# Fitting a minibinder to the loops of a 3-keto-disaccharide hydrolase domain

The site posed a problem of mixed chemistry. Aromatic and aliphatic side chains, many of them on loops, lay among charged groups and backbone amides, and a binder had to cover the greasy parts without stripping water from polar atoms it could not pair. The target was a 3-keto-disaccharide hydrolase domain-containing protein from Planctomycetota, and the binder was a 91-residue minibinder.

Target sequence: MPNARGQGRANSGVYIQSRYEVQVLDSFGLKGEFNEAASLYRFKAPDANLCFPPLVWQTYDIEFQAARFDGEKKKNCPATVIVWHNGVVVQNRVELANKTGGGAAESPISLPTKLQDHGNPVRFRNIWLIDRSGSAAAQSVAMQAKRSE

Starting binder: MIIKGKNYFVFLPEPDIEFDENGEETVAAVYFIFIVKYKNRYKKPKIVYNKPKVFKDDKGRYKKIPLKEYEELEKEQEKLAKELIEEFEKE

Here is the predicted structure of the unmutated complex.
Amino acid sequence: MPNARGQGRANSGVYIQSRYEVQVLDSFGLKGEFNEAASLYRFKAPDANLCFPPLVWQTYDIEFQAARFDGEKKKNCPATVIVWHNGVVVQNRVELANKTGGGAAESPISLPTKLQDHGNPVRFRNIWLIDRSGSAAAQSVAMQAKRSE
Amino acid sequence: MIIKGKNYFVFLPEPDIEFDENGEETVAAVYFIFIVKYKNRYKKPKIVYNKPKVFKDDKGRYKKIPLKEYEELEKEQEKLAKELIEEFEKE
């Protein structure tokens, strides 16, 4: 059974504003742990593991609201995120207490949203991002991903 | 592919077409029906059916089959999916 975490399993991820990782991984047939597909990496497992088999395209749709800071740059509202995996909500307006894993420190500054490269056989298509606030404080992000081998 | 019922979503694989050494179209050999009880896109999902078949070759690699063969399999999957969703909707 191929239960080795992340190794050769099309390991990637989406870092929302470089801070919060939504995991992209071949988690087919596994129990959807907090480090598996559509998890908020090592913070919260998806509500269900809806990962499709290898060689099949999967979808991730994300709605994000940035953390808010007061005039003294103190955080007064956490960031929140909604994640749909294959069209089904698996993170439902989850409050993010802090950055995840290797993400950048939280601050009032908007940082780029990016795809992570781990040199794994993963492909992406139909990538789009909508800035719903004009300041990147509210973003919609979508992509499709596939374990290519 | 997603087939929507009244209270359930059915997910079927969407093949990615490749070409073999003879130029013939091939796809991953996946028989996959995934049914989720659904209320709306903001409610926690409940998986009610998940019986995938993923075929591997003699070296343990994910098997690919001719597109024509897959198209017959796809028709069988759609028929089974519709029958299953009808059964789940009776509850």

All structures and effects described here came from computation, and none from experiment. Each mutant was built on the best design so far, called the parent, and compared with it. Replacements always refer to the binder.

## F9Q/F11Y/Y42F

In the starting binder, Phe9 rested on target Val88, and Phe11 on target Phe52, Asn86 and Val88. Tyr42 lay against target Trp84 and made a backbone hydrogen bond to target Asn92. With F9Q/F11Y/Y42F engineered in, the binder was predicted to be an essentially unchanged partner, and the parent stayed.

Gln9 only grazed Val88, and Phe42 only grazed Asn92. Tyr11 kept Phe52 and hydrogen-bonded to the Asn86 backbone, while binder Tyr38 reached Val88. Gains may have offset losses, but the replacements could not be weighed separately.

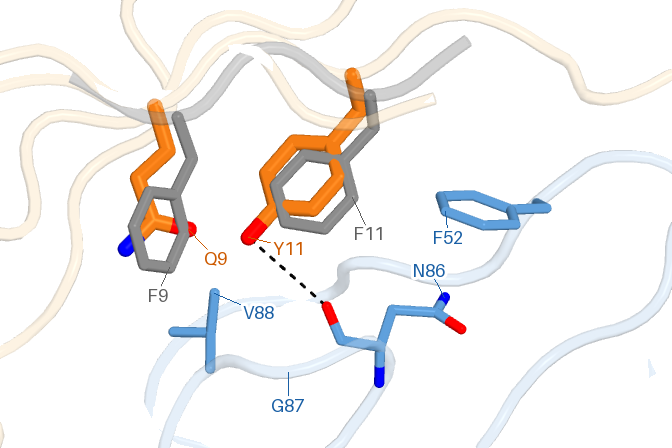
F11Y and F9Q near target Phe52, Asn86 and Val88, with old side chains in gray, new ones in orange and target residues in blue. Each close-up shows one of several predicted models, with close polar atoms joined by dashes; the text goes by what most predictions agree on, which may be fewer bonds.

## D16E

Binder Asp16, in a loop, packed against and hydrogen-bonded to target Trp57, and formed a salt bridge with target Lys146. In the model, the D16E variant looked like neither a better nor a worse binder than the parent, and was not kept. Glu16 preserved all these interactions, suggesting that the loop could absorb an extra methylene while the carboxylate remained.

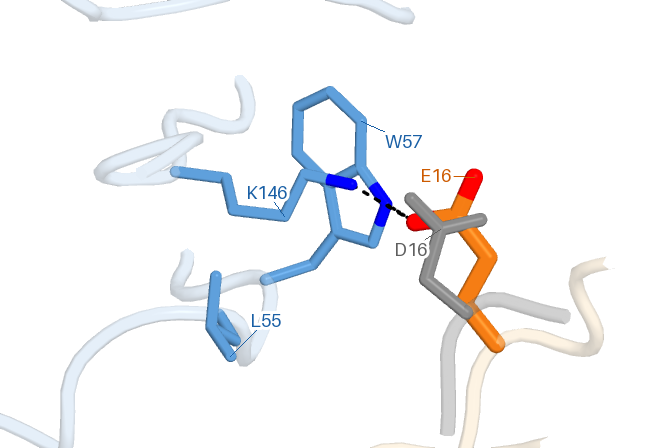
D16E beside target Leu55, Trp57 and Lys146.

## V30L

Binder Val30, on a strand, sat against target Pro53 and Val56. For V30L, the prediction was no real change in binding, so valine stayed. Leu30 touched Pro53 but not Val56, and binder Val54 also slipped off Pro53. The larger aliphatic side chain apparently fitted without covering the patch any better.

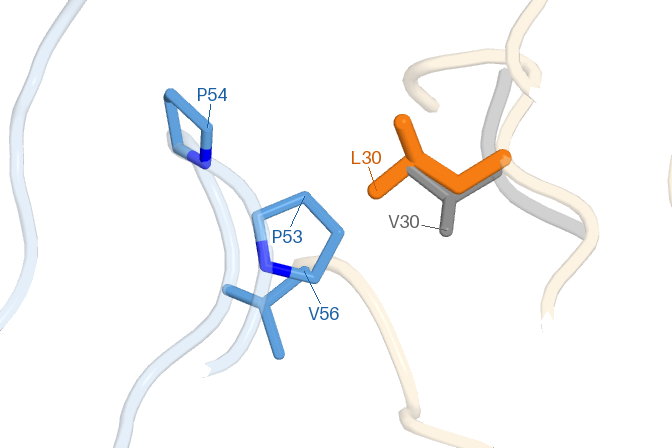
V30L with target Pro53, Pro54 and Val56.

## K44Y

Binder Lys44 lay in a loop against target Asp47. Once K44Y was introduced, the target was expected to find the binder a looser partner, and the mutant was dropped. Tyr44 still touched Asp47. No salt bridge had been evident in the parent, but a flexible, positive side chain probably suited this acidic neighbour better than a neutral ring did.

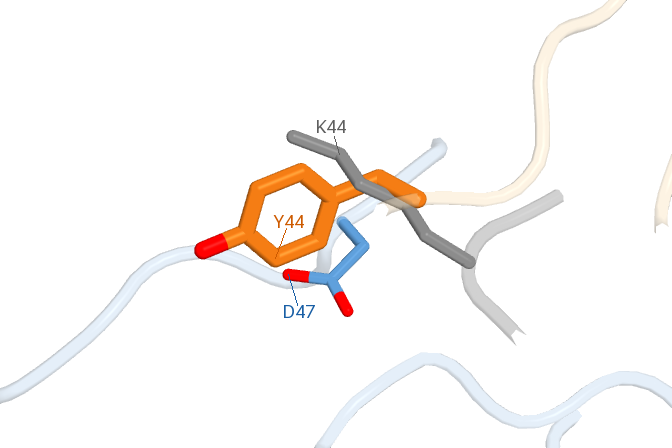
K44Y next to target Asp47.

## P45K

Binder Pro45, in the same loop, leaned on target Val88. The P45K variant was modelled as a worse binder than the parent and was set aside. Lys45 still reached Val88, so that contact did not explain the decline. Proline restricts the backbone, and removing it may have loosened a loop that needed a particular shape.

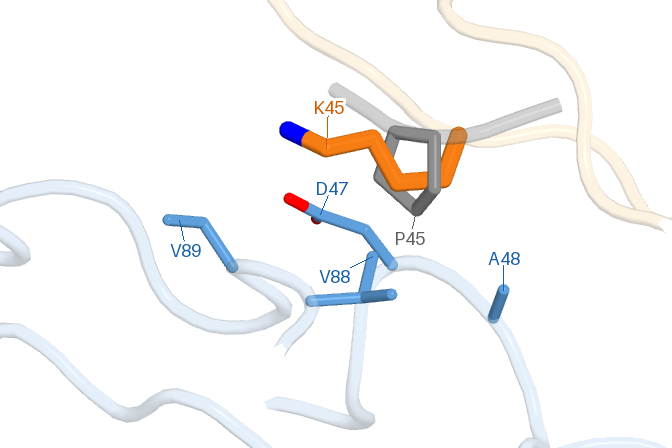
P45K among target Asp47, Ala48, Val88 and Val89.

## F11Y/R41E/K64L

Binder Phe11 covered target Phe52, Asn86 and Val88. Binder Arg41 packed against target Trp84 and made a backbone hydrogen bond to it, while binder Lys64 merely brushed target Leu55. Together, F11Y/R41E/K64L gave a worse binder by prediction and was not carried forward.

Tyr11 retained the phenylalanine's contacts and again bonded to the Asn86 backbone, but neither Glu41 nor Leu64 held a steady contact. Losing the Trp84 interactions was a plausible cause, although no single mutant tested it.

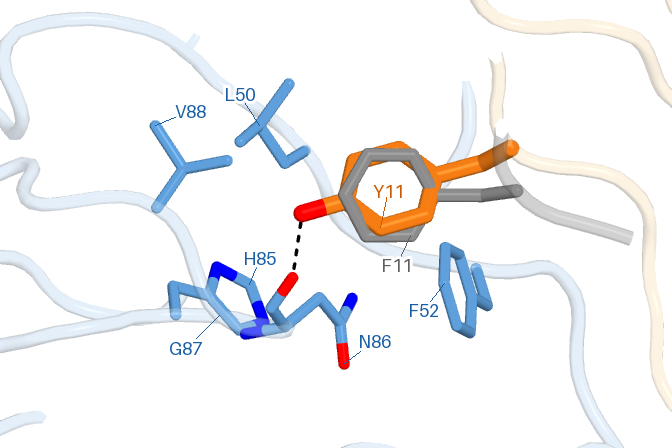
F11Y with target Phe52, Asn86, Val88 and their neighbours.

## P52Y

Binder Pro52, on a strand, packed against target Phe28. Engineering in P52Y was predicted to make a far looser partner, and the parent was retained. The mutant had no reliable docked arrangement, so its contacts could not be read. A tyrosine may simply have been too large for the space against Phe28.

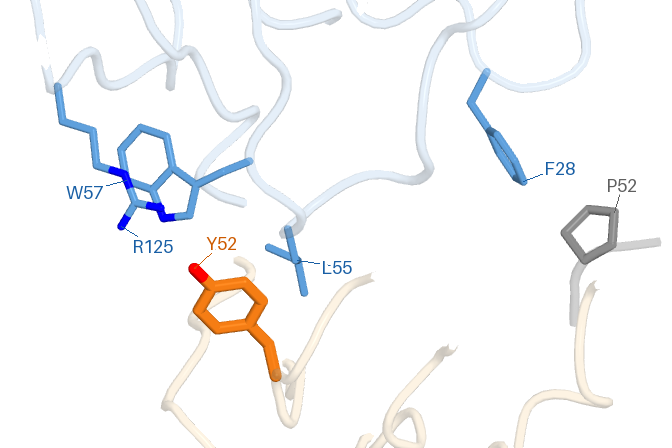
P52Y laid onto the earlier design's pose, near target Phe28, Leu55, Trp57 and Arg125.

## P45L

This replacement exchanged binder Pro45, which touched target Val88, for leucine. The P45L variant looked like a worse binder in the calculations and was discarded. Its placement on the target was uncertain. Since a hydrophobic side chain had also fallen short, like lysine, proline's compact shape or backbone constraint seemed the likelier requirement.

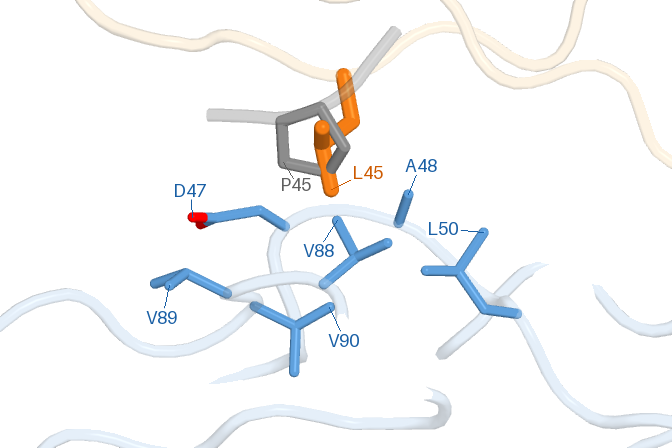
P45L near target Asp47, Ala48, Leu50 and Val88.

## Y42I

Binder Tyr42 touched target Trp84 and bonded through the backbone to target Asn92. Y42I brought no appreciable change in computed binding, and the parent stood. Ile42 made no lasting contact, while binder Pro45 picked up target Asp47. The tyrosine's interactions therefore appeared to be dispensable or easily compensated.

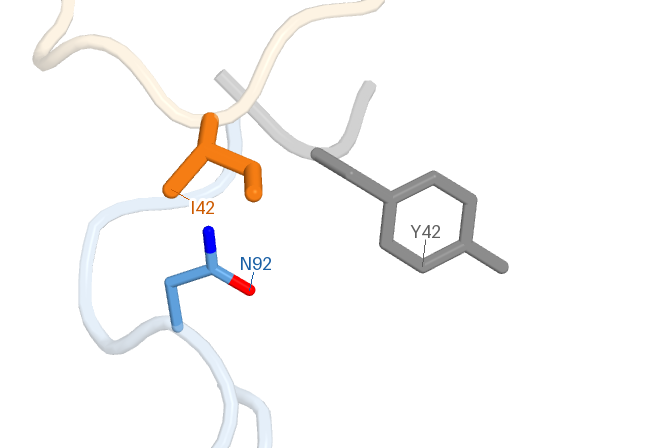
Y42I near target Asn92, with the old binder laid onto the new pose.

## Q77E

Binder Gln77 lay on the helix and had no steady contact with the target. With Q77E engineered in, the target was predicted to find the binder a tighter partner, and this mutant became the parent.

Glu77 also stayed clear of the target. Binder Pro45 gained target Asp47, but it had done so in mutants that did not improve, so the contacts left the gain unexplained. An effect on the binder's own fold or overall charge was possible.

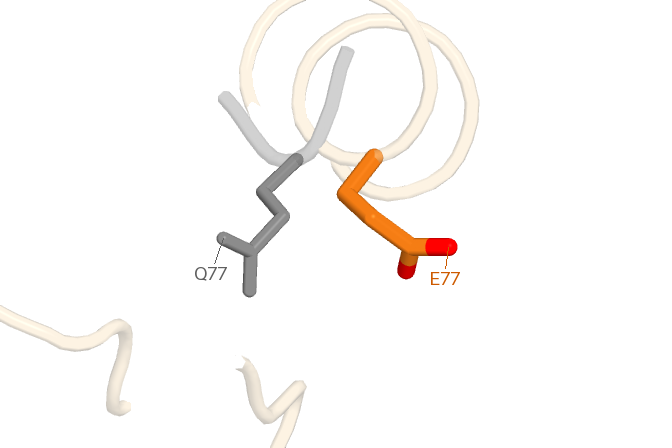
Q77E, with no target residue close enough to be drawn.

## F34R

In the Q77E parent, binder Phe34 packed from its strand onto target Phe52. The F34R variant was computed to bind about as well as the parent and was not adopted.

Arg34 left Phe52, lay against target Leu50 and hydrogen-bonded to the backbone of target Leu50 and Cys51. Elsewhere, binder Tyr38 engaged target Val88 and Val89, binder Arg41 reached Val89, and binder Glu18 lost a salt bridge to target Lys146. The new interactions may have roughly repaid those given up.

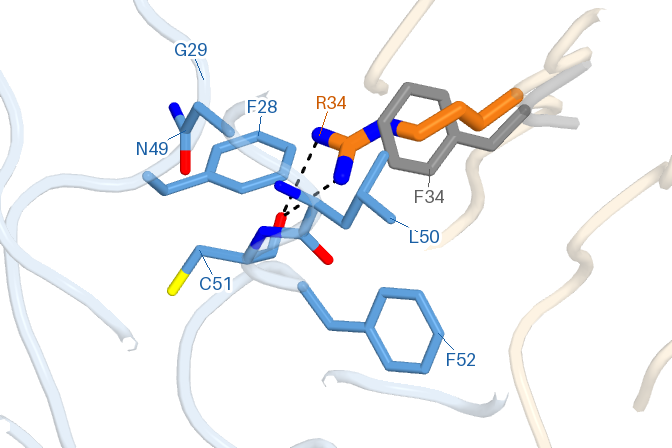
F34R beside target Leu50, Cys51 and Phe52.

## K63L

Binder Lys63, in a loop, made only glancing contact with target Leu55. K63L yielded a better predicted binder and became the parent, carrying Q77E with it.

Leu63 had no persistent target contact. However, binder Tyr38 now packed against target Val88 and hydrogen-bonded to the backbone of target Val89, on which binder Arg41 also settled. The benefit was probably indirect, though these same contacts had appeared with F34R without a net gain.

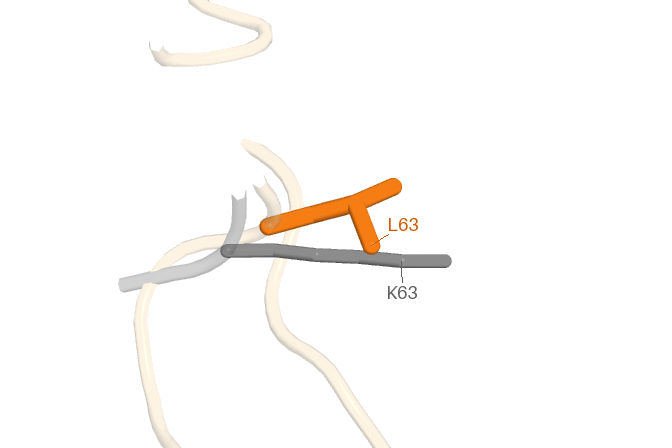
K63L, which had no target residue near enough to show.

## D16S

Binder Asp16 still joined target Trp57 and Lys146 through packing, a hydrogen bond and a salt bridge. Introducing D16S was expected to leave the target with a looser partner, so aspartate stayed. Ser16 hydrogen-bonded to Lys146, but the salt bridge and the Trp57 interactions were gone. Taken with the tolerated glutamate, this suggested a need for negative charge and enough reach to engage both residues.

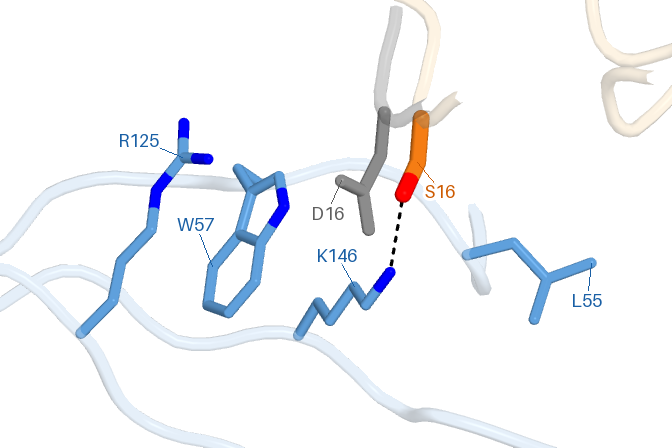
D16S with target Leu55, Trp57, Arg125 and Lys146.

## V30I

Binder Val30 contacted target Pro53 and Val56. The V30I variant looked neither better nor worse than the parent in predicted binding, and was not retained. Ile30 kept Pro53 and traded Val56 for target Leu55, while binder Ala28 lost its own contact with Leu55. As with leucine, the added carbon seemed to rearrange the packing without improving it.

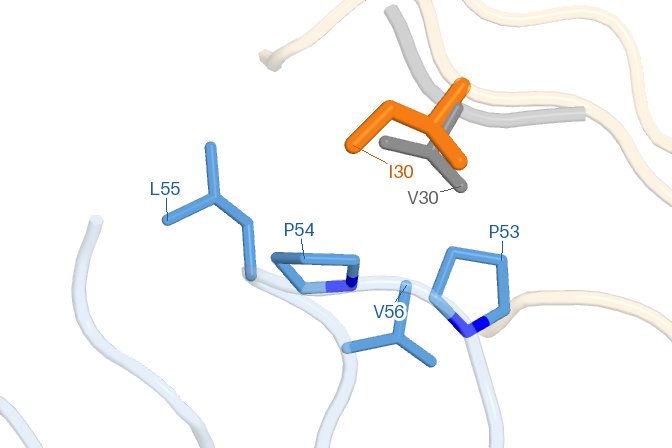
V30I against target Pro53, Pro54, Leu55 and Val56.

## F34W

In the Q77E/K63L parent, binder Phe34 touched both target Leu50 and Phe52. F34W produced a far worse binder in the model and was rejected. Trp34 lay on Leu50 and target Cys51 but missed Phe52, and binder Val36 came away from Leu50. The bulky indole probably fitted poorly and disturbed the packing beside it.

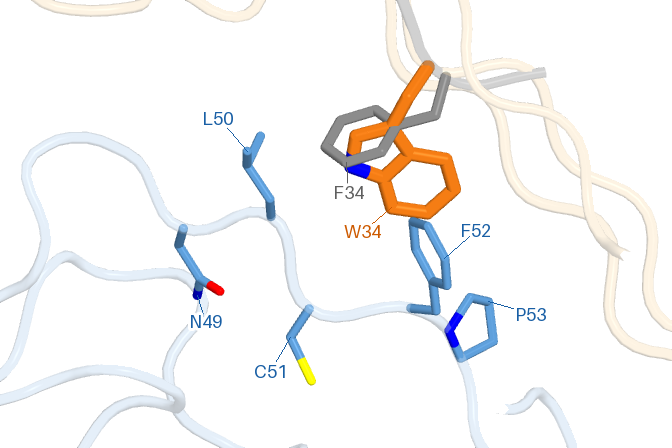
F34W among target Leu50, Cys51, Phe52 and Pro53.

## F34R in the Q77E/K63L parent

Arginine again replaced binder Phe34, which now spanned target Leu50 and Phe52. With F34R engineered into this parent, the binder was predicted to be a looser partner, and phenylalanine stayed.

Arg34 touched Leu50 and bonded to the Leu50 and Cys51 backbone as before, but the Phe52 contact was lost, as was that of binder Val36 with Leu50. This parent had more hydrophobic packing to lose and already had the Tyr38 contacts, which may explain why a once neutral replacement now carried a cost.

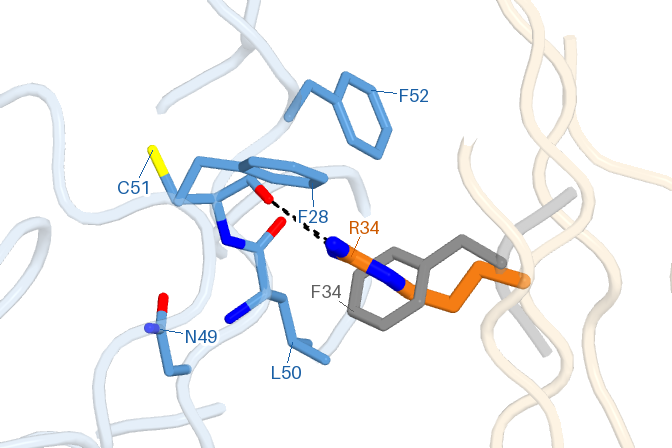
F34R near target Phe28, Leu50, Cys51 and Phe52.

## F34L/P52A/E74K

Binder Phe34 lay on target Leu50 and Phe52, binder Pro52 lay on target Phe28, and binder Glu74, on the helix, had no steady contact. The F34L/P52A/E74K variant was modelled as a better binder and became the parent.

Leu34 kept both Leu50 and Phe52, which neither arginine nor tryptophan had done. Ala52 stayed against Phe28, Lys74 remained off the interface, and binder Val54 left target Pro53. Smaller side chains may have let the surfaces settle together, but no single replacement could be credited.

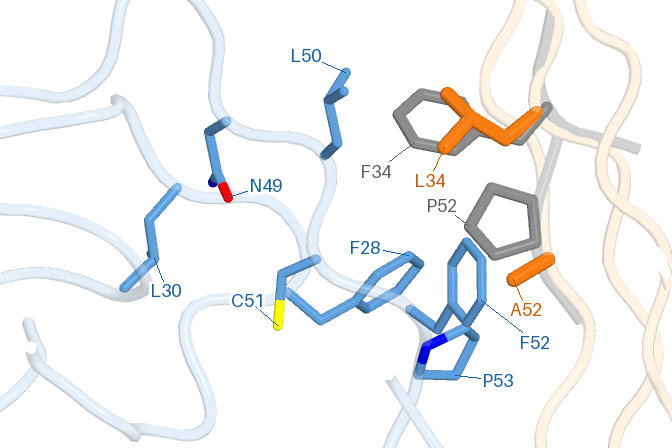
F34L and P52A with target Phe28, Leu50, Phe52 and Pro53.

## P45N

Binder Pro45 by now touched target Asp47, Ala48 and Val88. For P45N, the computed result was a far worse binder, and it was abandoned. No trustworthy pose emerged. Charged, hydrophobic and small polar replacements had all fared worse here, strengthening the inference that the proline ring itself shaped this loop.

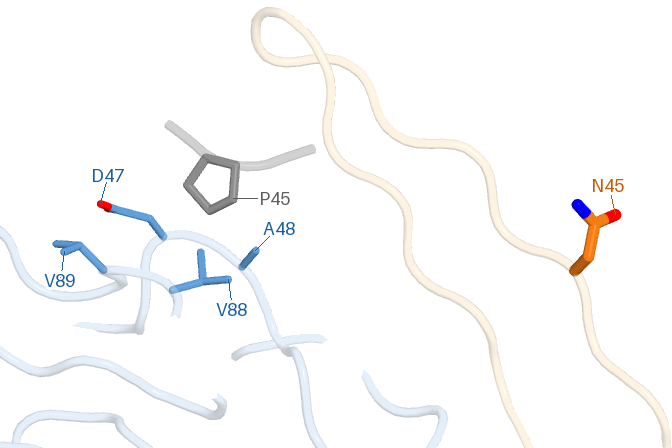
P45N laid onto the earlier design's pose, beside target Asp47, Ala48, Val88 and Val89.

## F32H

Binder Phe32, on a strand, covered target Phe52, Pro53 and Val56. With F32H engineered in, the target was expected to find an essentially unchanged partner, so the parent was kept.

His32 held Phe52 and Pro53 and exchanged Val56 for target Phe28. Binder Pro13 picked up Val56, while binder Asp16 lost its packing on target Trp57. A flat ring appeared to suffice here, even a more polar one.

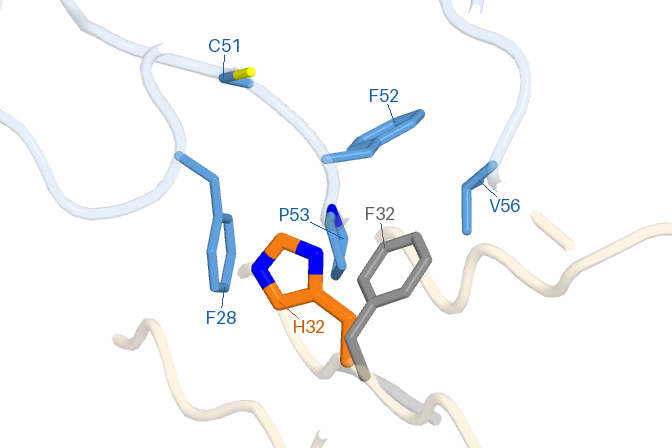
F32H with target Phe28, Phe52, Pro53 and Val56.

## The resulting design

The best design carried F34L/P52A/K63L/E74K/Q77E. It was predicted to bind far better than the starting binder, with a confidently modelled interface.

Final binder: MIIKGKNYFVFLPEPDIEFDENGEETVAAVYFILIVKYKNRYKKPKIVYNKAKVFKDDKGRYLKIPLKEYEELKKEEEKLAKELIEEFEKE

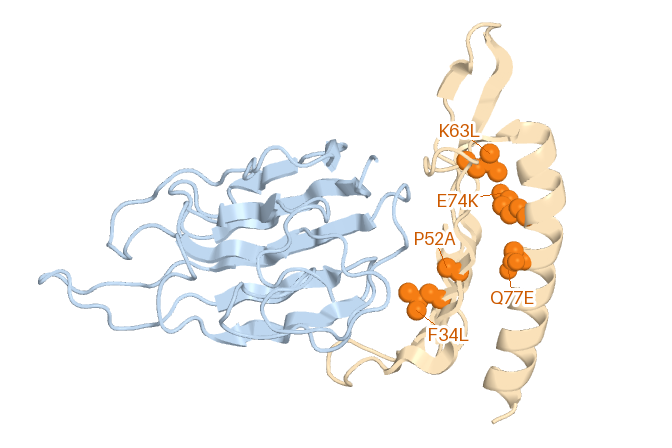
The whole final complex, with the target in pale blue, the binder in pale orange and the side chains that differ from the start as orange spheres.

## What the predictions favored

The predictions favored hydrophobic cover for the target loop from Leu50 to Val56, supplied by binder Ala28, Val30, Phe32, Leu34, Val36, Ile47 and Tyr62. Position 30 accepted valine, leucine or isoleucine, and position 32 phenylalanine or histidine. Position 34 did best with a moderately sized nonpolar side chain touching both Leu50 and Phe52. Opposite target Phe28, binder position 52 suited a small residue, proline or alanine.

Target Val88 was covered by binder Phe9, Phe11, Tyr38 and Pro45, with Tyr38 also bonding to the target Val89 backbone. At the polar sites, the models preferred a carboxylate at binder position 16 for target Trp57 and Lys146, and lysine over tyrosine at position 44 beside target Asp47. Binder Arg41 touched target Val89 and Asn92, though it sat near the like charge of target Arg93. Leu63 and Glu77 improved predicted binding without steady target contacts, for reasons that remained unclear.

The changes to avoid, by these predictions, were replacing binder Pro45, shortening Asp16 to serine, putting arginine into a well-packed position 34, and above all introducing tryptophan at 34 or tyrosine at 52.